The target is a prophage protein (Ps3) from Bacillaceae, possibly a single domain of it, with this sequence: MKEKKPSIYDVANYFLYLSSPGTPRSITPLKLQKLTFYAQALNYAMEGEPLFDEDFEAWVHGPVSPELYYEYKNYGSREIDSSTIMKPKLDKKVKNVIKIIWRMYGTKDGKYLENKTHNEKPWQQARNGLDYYQHSNEIIDKTSIKNYYSKKFIVKQTKQ

The starting design is a 70-residue minibinder: MTLGEELFEKGLDISEKALAESGNEEYAFALSRFYYQLSRAEDAGNTSDELTLAIFNAFLEDIKEIKEAE

Computed backbone of the complex, before any changes:
Amino acid sequence: MKEKKPSIYDVANYFLYLSSPGTPRSITPLKLQKLTFYAQALNYAMEGEPLFDEDFEAWVHGPVSPELYYEYKNYGSREIDSSTIMKPKLDKKVKNVIKIIWRMYGTKDGKYLENKTHNEKPWQQARNGLDYYQHSNEIIDKTSIKNYYSKKFIVKQTKQ
Amino acid sequence: MTLGEELFEKGLDISEKALAESGNEEYAFALSRFYYQLSRAEDAGNTSDELTLAIFNAFLEDIKEIKEAE
């Protein structure tokens, strides 16, 4: 029996569960977008598969999920209130990917992570031919994410 | 906590510390991947010498690639 993939909402809720409002480990909507993006990227690198099926679009502010944008837009640039979020039930493999990203990037603010994505090929390629401030809903290709971050995060070859 | 879970948690601590001390993201992720693979093997009950060496060799290749890219 094959495991069901989590939604991007499930992954976002787990990051929020791990967050600590009022500290460097708080999460704003921008930071949440980047954390979920890097969780997807890491899962591609480690497992060869997407963590979730939802796409990211190449917005001015880096990769953005429209799903998460509309869910959390009312917070604006403020931290998301996660003080009452109960521990989500997720498979161990999913939680482990999220925990790795959280430990690496969880103290970085959303602007730091946005700037990081601006220097990486998947976002850049989806923006090719656009002006700096031009709005776009262009989908960042999943194959581009897989190929770039598999090289960036991990030199592959434990396959047997 | 299982041994596999202990290995994973140790990997989180070691990789976070490595990132804070070195600033080298690729190195920190290589450590995290190494411990993740050990944890997965342990949880699967597959701890043969051959698999363990393969996981170690993959990590050493990661380090070699990181060093050569610097």

Every structure and binding effect described here comes from computation, and none has been measured in a laboratory.

The binder uses mainly its first two helices. On helix 1, Phe8, Leu12 and Leu19 lie along the target helix bearing Ile100 and Met104, while Glu5, Glu9, Asp13 and Glu16 pair with the target's lysines and arginines. Helix 2 sets Phe29 into a hydrophobic patch, flanked by polar contacts from Glu25, Arg40 and Asp43. Helix 3 reaches the target's Val155.

Is the Asp43→Tyr variant predicted to bind the target more strongly? No, it appears to bind far more weakly than the starting design. On helix 2, Asp43 forms a salt bridge with the target's Lys92. Tyrosine rests against that lysine but has no charge to offer it, which probably accounts for the loss. The binder's Tyr36 also parts from the target's Asn96.

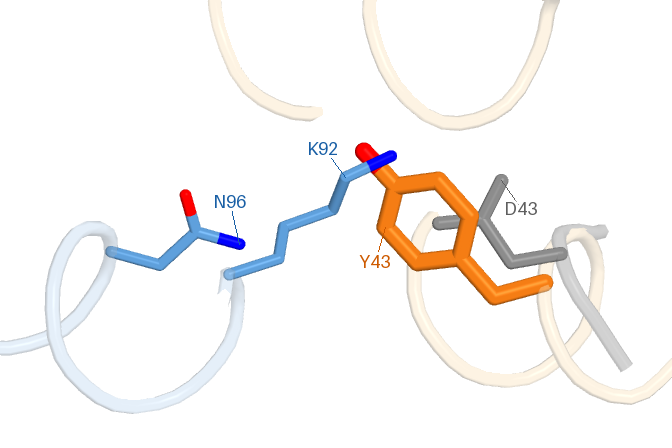
Asp43→Tyr beside the target's Lys92 and Asn96, with the old side chain gray, the new one orange and target residues blue. Throughout, dashed lines are the polar contacts of just the one model drawn; the text counts only contacts that most of the models share.

Might you tell me whether Glu5→Ser with Asp13→Glu makes this a weaker binder? Not weaker; it is predicted to be stronger, in fact. On helix 1, Ser5 hydrogen-bonds to the target's Lys92 in place of a salt bridge, and Glu13 only grazes Arg103, with which aspartate paired. The binder shifts, bringing its Leu31 against the target's Ile100 and its Ser32 into a hydrogen bond with the backbone of Phe153. This new seating may be the benefit, though the trial cannot divide the credit between the swaps. The variant becomes the current lead.

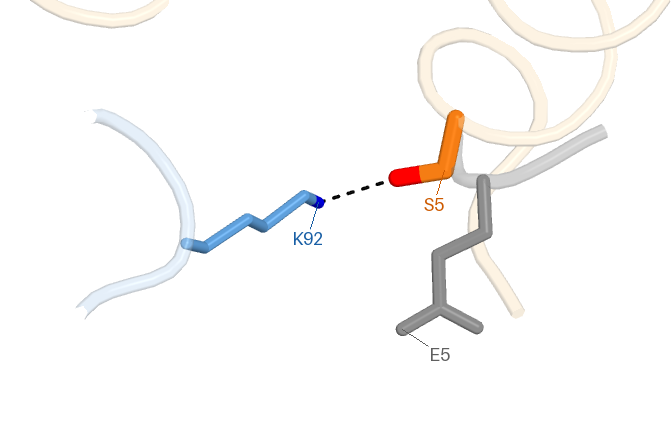
Glu5→Ser with the target's Lys92.

In your view, is Glu13→Ile a gain or a loss for binding? Seemingly a large loss, as modelled. Both side chains merely brush the target's Arg103, so direct contact explains little. Isoleucine does remove a negative charge near that arginine, which may matter even at a distance. The binder also shifts, giving up the contacts its Leu31 and Ser32 had gained.

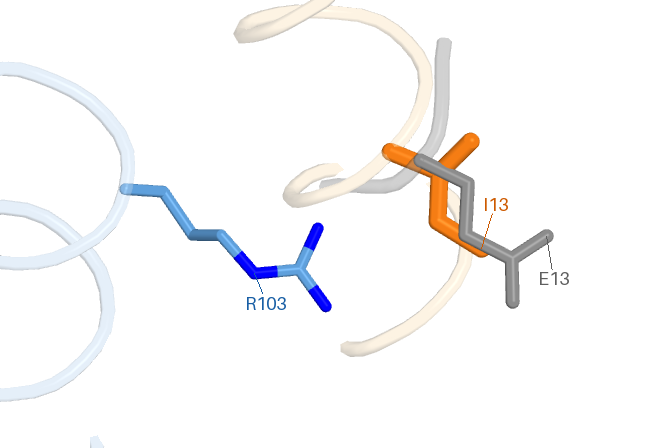
Glu13→Ile with the target's Arg103.

What does Arg40→Gln do to the binder's affinity for the target? Nothing meaningful; predicted affinity holds steady. On helix 2, Arg40 hydrogen-bonds to the backbone of the target's Met46 and pairs with Glu47, but also sits near the like-charged Lys93. Glutamine makes only glancing contact with Met46. Losing attraction and repulsion together may roughly cancel out. The current lead keeps arginine.

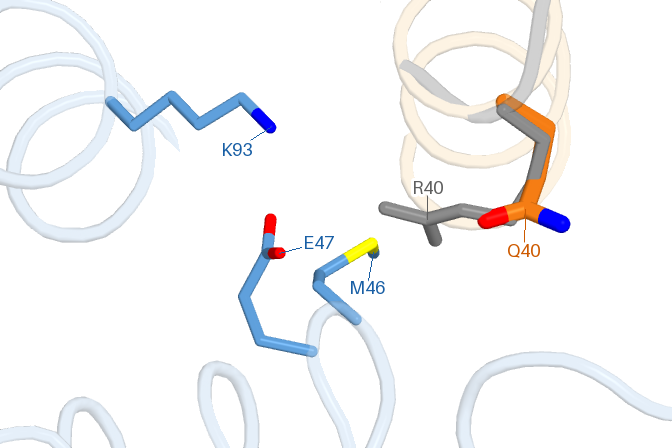
Arg40→Gln with the target's Met46, Glu47 and Lys93.

Is the variant with Phe8→Tyr and Glu9→Lys predicted to bind more strongly? No, it appears to bind far more weakly, and it cannot be placed reliably on the target. In the current lead, these helix 1 residues lie side by side, Phe8 against the target's Asn96 and Ile100, and Glu9 paired with Lys99. The swaps add a hydroxyl to a largely nonpolar contact and turn an attracting charge into a repelling one. Either could be responsible.

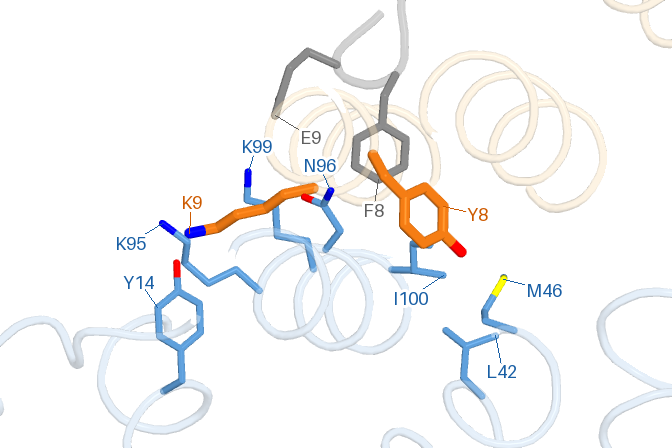
Phe8→Tyr and Glu9→Lys laid onto the earlier pose, with target residues including Asn96, Lys99 and Ile100.

I was wondering whether Tyr35→Asp makes this a weaker binder. Yes, a far weaker one by prediction, with no dependable binding position. From helix 2, the tyrosine ring nestles against the target's Met46, Asn96 and Ile100. Aspartate is probably too small to fill that space, and a charge is costly to bury against methionine and isoleucine.

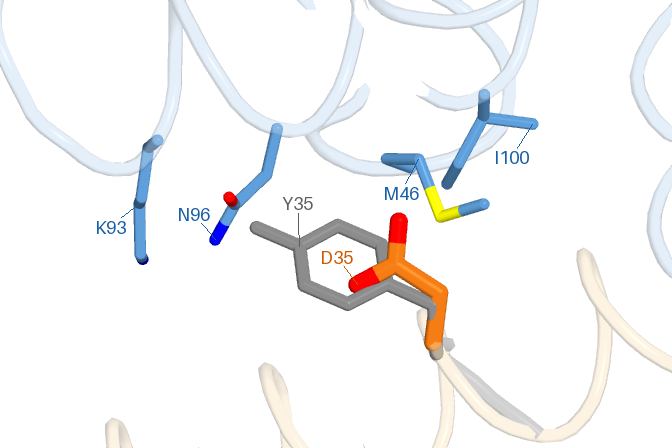
Tyr35→Asp laid onto the earlier pose, with the target's Met46, Lys93, Asn96 and Ile100.

Would you call Glu25→Met with Asp43→Glu a gain or a loss for binding? The prediction is a large loss. Near the start of helix 2, Glu25 hydrogen-bonds to the target's Tyr105 and pairs with Lys116, whereas methionine just leans on Tyr105. At the other end, Asp43 pairs with the target's Lys93 in the current lead. Glutamate loses that bridge yet remains near the like-charged Glu47. Both swaps sacrifice polar contacts, and their shares cannot be separated.

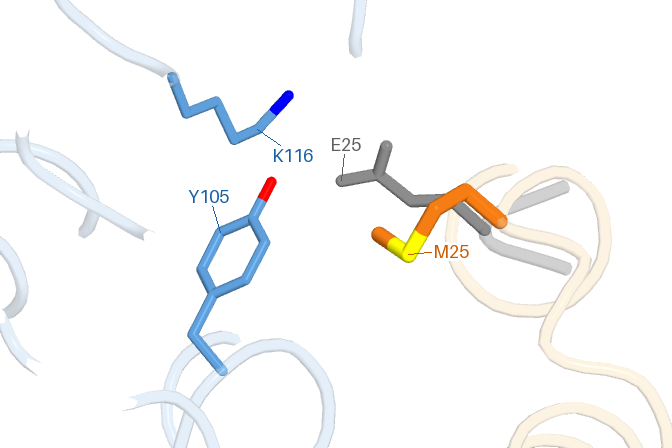
Glu25→Met with the target's Tyr105 and Lys116.

What do Ser32→Thr and Asp62→Glu together do to affinity? They are predicted to lower it greatly. Threonine, in the middle of helix 2, touches the target's Ile100 and drops serine's hydrogen bond to the Phe153 backbone. On helix 3, glutamate lies against the target's Val155 and drops aspartate's salt bridge with Lys156. The binder shifts, and its Arg33 takes up a bond to the Phe153 backbone. Each swap adds only one carbon, which suggests a close fit at one site or both.

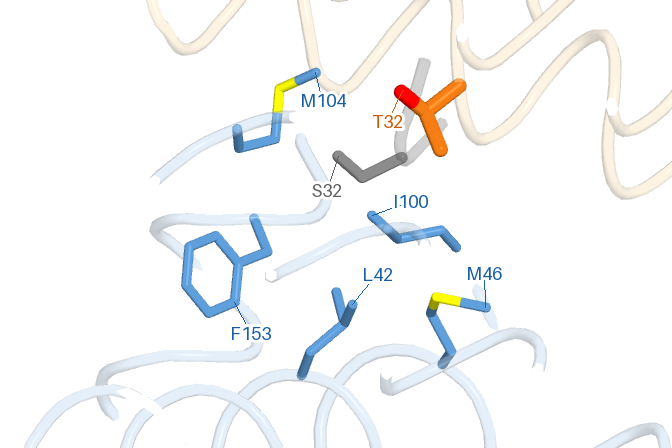
Ser32→Thr with target residues including Ile100, Met104 and Phe153.

Is the Glu25→Gln variant predicted to bind more strongly? No, it appears to bind far more weakly. Glutamine hydrogen-bonds to the backbone of the target's Met104, abandoning both Tyr105 and the salt bridge with Lys116. Since it is nearly the same size as glutamate, the negative charge is probably what matters. That also fits the earlier result with methionine.

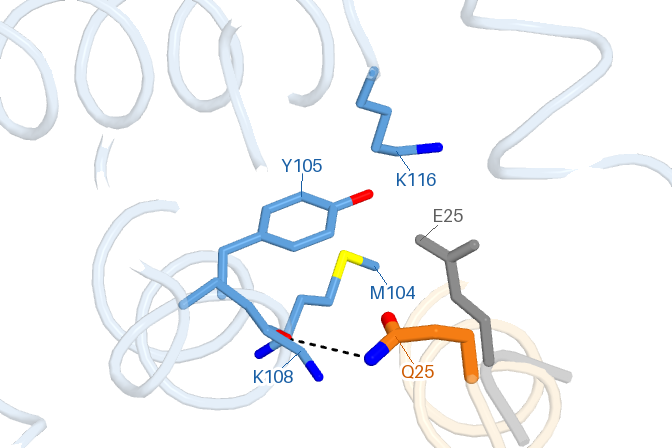
Glu25→Gln with the target's Met104, Tyr105, Lys108 and Lys116.

Could you tell me whether Asp43→Tyr, now made in the current lead, gives a weaker binder? Yes, it is expected to be far weaker. The salt bridge with the target's Lys93 disappears and the ring settles against Lys92. The binder moves, and its Ser5 loses the hydrogen bond to Lys92. In both backgrounds tyrosine displaces a charge pair, so a short acid seems to suit this lysine-rich edge.

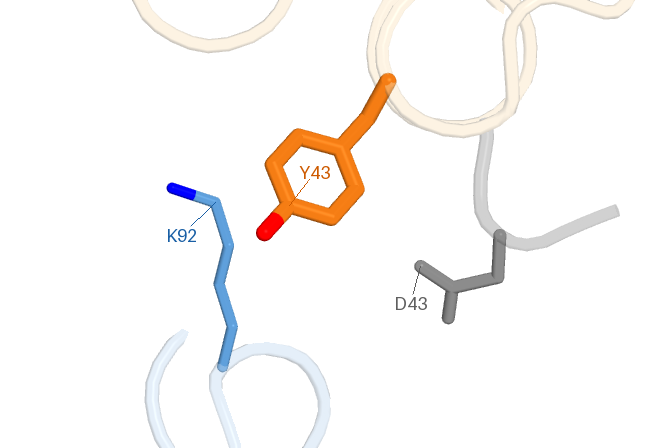
Asp43→Tyr with the target's Lys92, the old binder laid onto the new pose.

Is Glu13→Asp, as you see it, a gain or a loss for binding? Seemingly a gain, going by the prediction. Glutamate hardly reaches the target's Arg103, while aspartate restores the salt bridge, presumably because the shorter chain positions its charge better. This variant becomes the current lead. It differs from the start only by Glu5→Ser, so the earlier gain can now be credited to that swap.

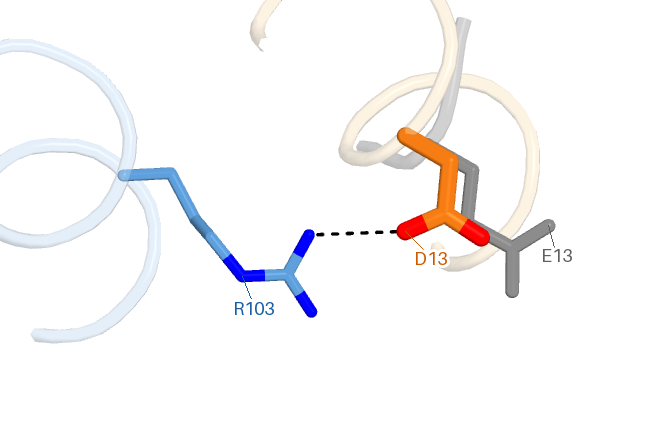
Glu13→Asp with the target's Arg103.

What do Arg40→Leu and Glu65→Asp do to affinity? They lower it sharply in the model. Leucine has no lasting contact with the target, so arginine's bonds to Met46 and Glu47 are gone. On helix 3, Glu65 pairs with the target's Lys156, which the shorter aspartate only skims. The binder shifts as well, and its Leu31 and Ser32 lose their hold on Ile100 and Phe153. This trial alone cannot assign the cost to either swap.

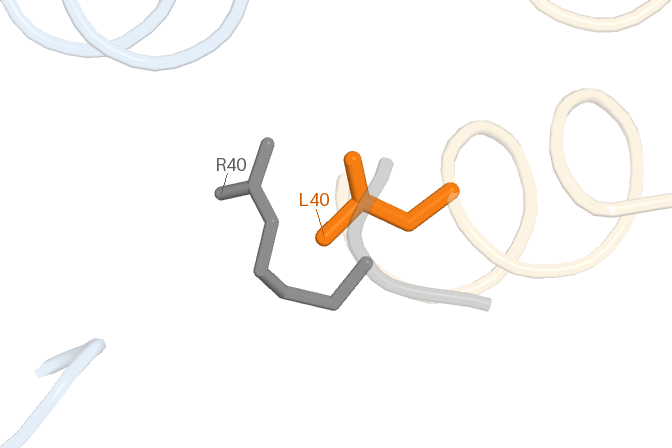
Arg40→Leu, with the old binder laid onto the new pose and no target residue near enough to draw.

Is the Glu16→Asp variant predicted to bind more strongly? No, it appears to bind far more weakly. From helix 1, Glu16 bridges the target's Arg25 and Arg103 and also lies along the Arg103 side chain. Aspartate keeps only the charge pair with Arg103. The shortening that helps at position 13 seems here to put Arg25 out of reach.

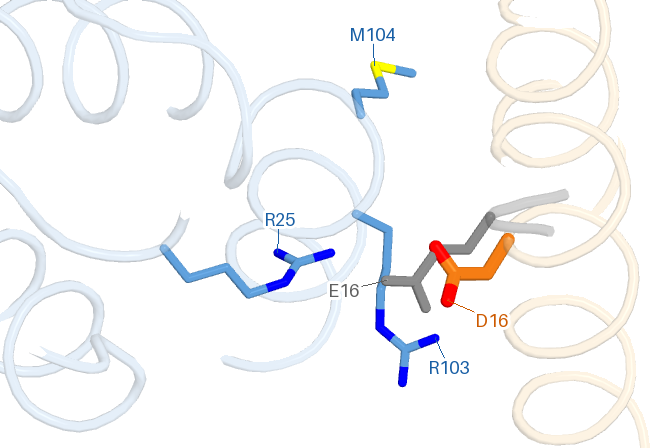
Glu16→Asp with the target's Arg25, Arg103 and Met104.

I was wondering whether Arg40→Leu on its own makes a weaker binder. Yes, a much weaker one, as computed. Leucine rests against the target's Lys93 without bonding to Met46 or Glu47, and the binder again loses its Leu31 and Ser32 contacts as it shifts. Glutamine gave up those same arginine bonds at no clear cost, so the likelier problem is a branched, hydrophobic side chain among charged neighbours. This swap could by itself account for the preceding double variant's loss.

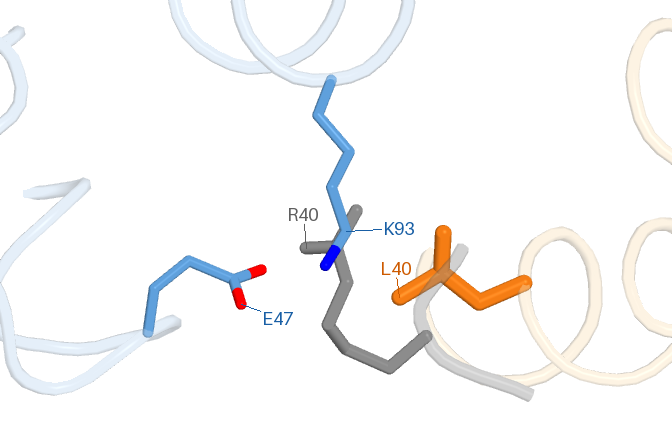
Arg40→Leu with the target's Glu47 and Lys93, the old binder laid onto the new pose.

Would you judge Leu19→Phe a gain or a loss for binding? A gain, the prediction suggests. Toward the end of helix 1, leucine touches only the target's Met104. Phenylalanine keeps that contact and extends to Tyr105 and Lys108. The broad ring probably covers nonpolar surface that leucine leaves open. The swap joins the current lead.

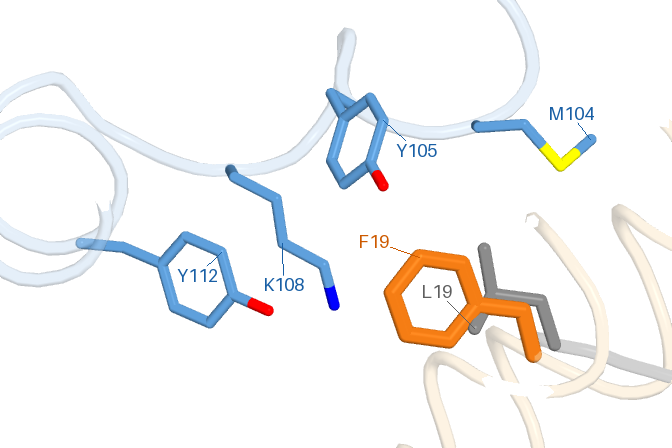
Leu19→Phe with the target's Met104, Tyr105, Lys108 and Tyr112.

What does Asp62→Met do to affinity? It is predicted to lower it considerably. On helix 3, Asp62 lies against the target's Lys156 and forms a salt bridge with it. Methionine turns to Ile154 instead, and the binder shifts, separating its Ser15 from Met104 and its Phe29 from Lys152. The hydrophobic contact apparently cannot replace the charge pair, so aspartate stays.

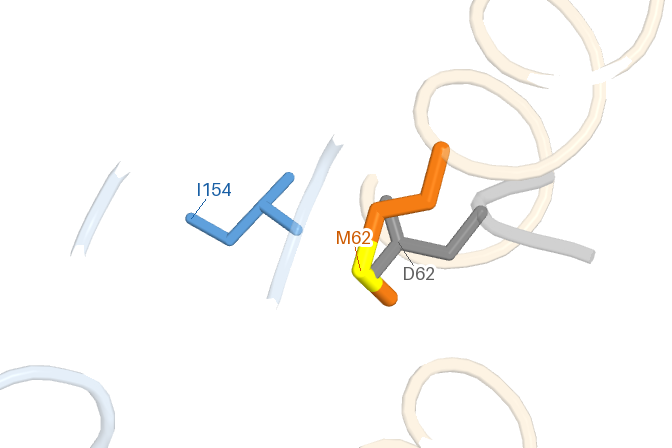
Asp62→Met with the target's Ile154, the old binder laid onto the new pose.

The best design overall carries Glu5→Ser and Leu19→Phe. Its interface is modelled with confidence, and it is predicted to bind far better than the start. Its sequence is: MTLGSELFEKGLDISEKAFAESGNEEYAFALSRFYYQLSRAEDAGNTSDELTLAIFNAFLEDIKEIKEAE

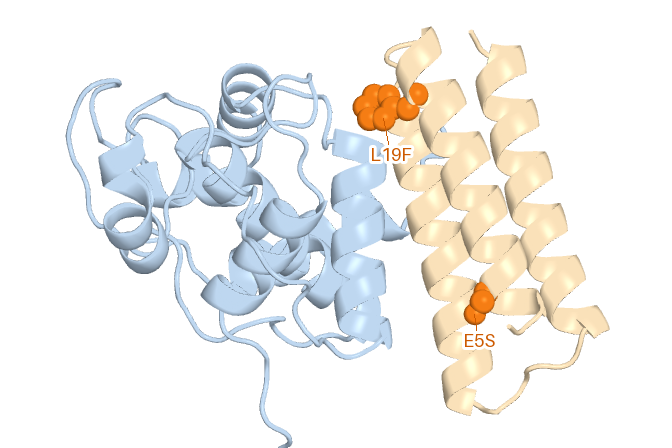
The final complex, with the target pale blue, the binder pale orange and the side chains changed from the start as orange spheres.

For this target, the predictions favor a hydrophobic centre edged with well-placed acids. The binder's Phe8, Leu12, Phe19, Leu31 and Tyr35 cover the target's surface around Met46, Ile100 and Met104, while Phe29 meets Phe153. Aromatic rings are favored at 19 and 35. Serine is preferred to glutamate at 5, and Ser32 bonds to the target's backbone, although it was never changed alone.

Around the edge, the predictions favor Asp13 for the target's Arg103, the longer Glu16 for Arg25 and Arg103, Glu25 for Tyr105 and Lys116, Asp43 for Lys93, and Asp62 for Lys156. The binder's Glu9 and Glu65 also pair with lysines, but were altered only alongside other swaps. Position 40 accepts polar arginine or glutamine, and does poorly with leucine.

The predictions argue against putting a charge in place of Tyr35, trading the acids at 13, 25, 43 or 62 for neutral side chains, or treating aspartate and glutamate as interchangeable.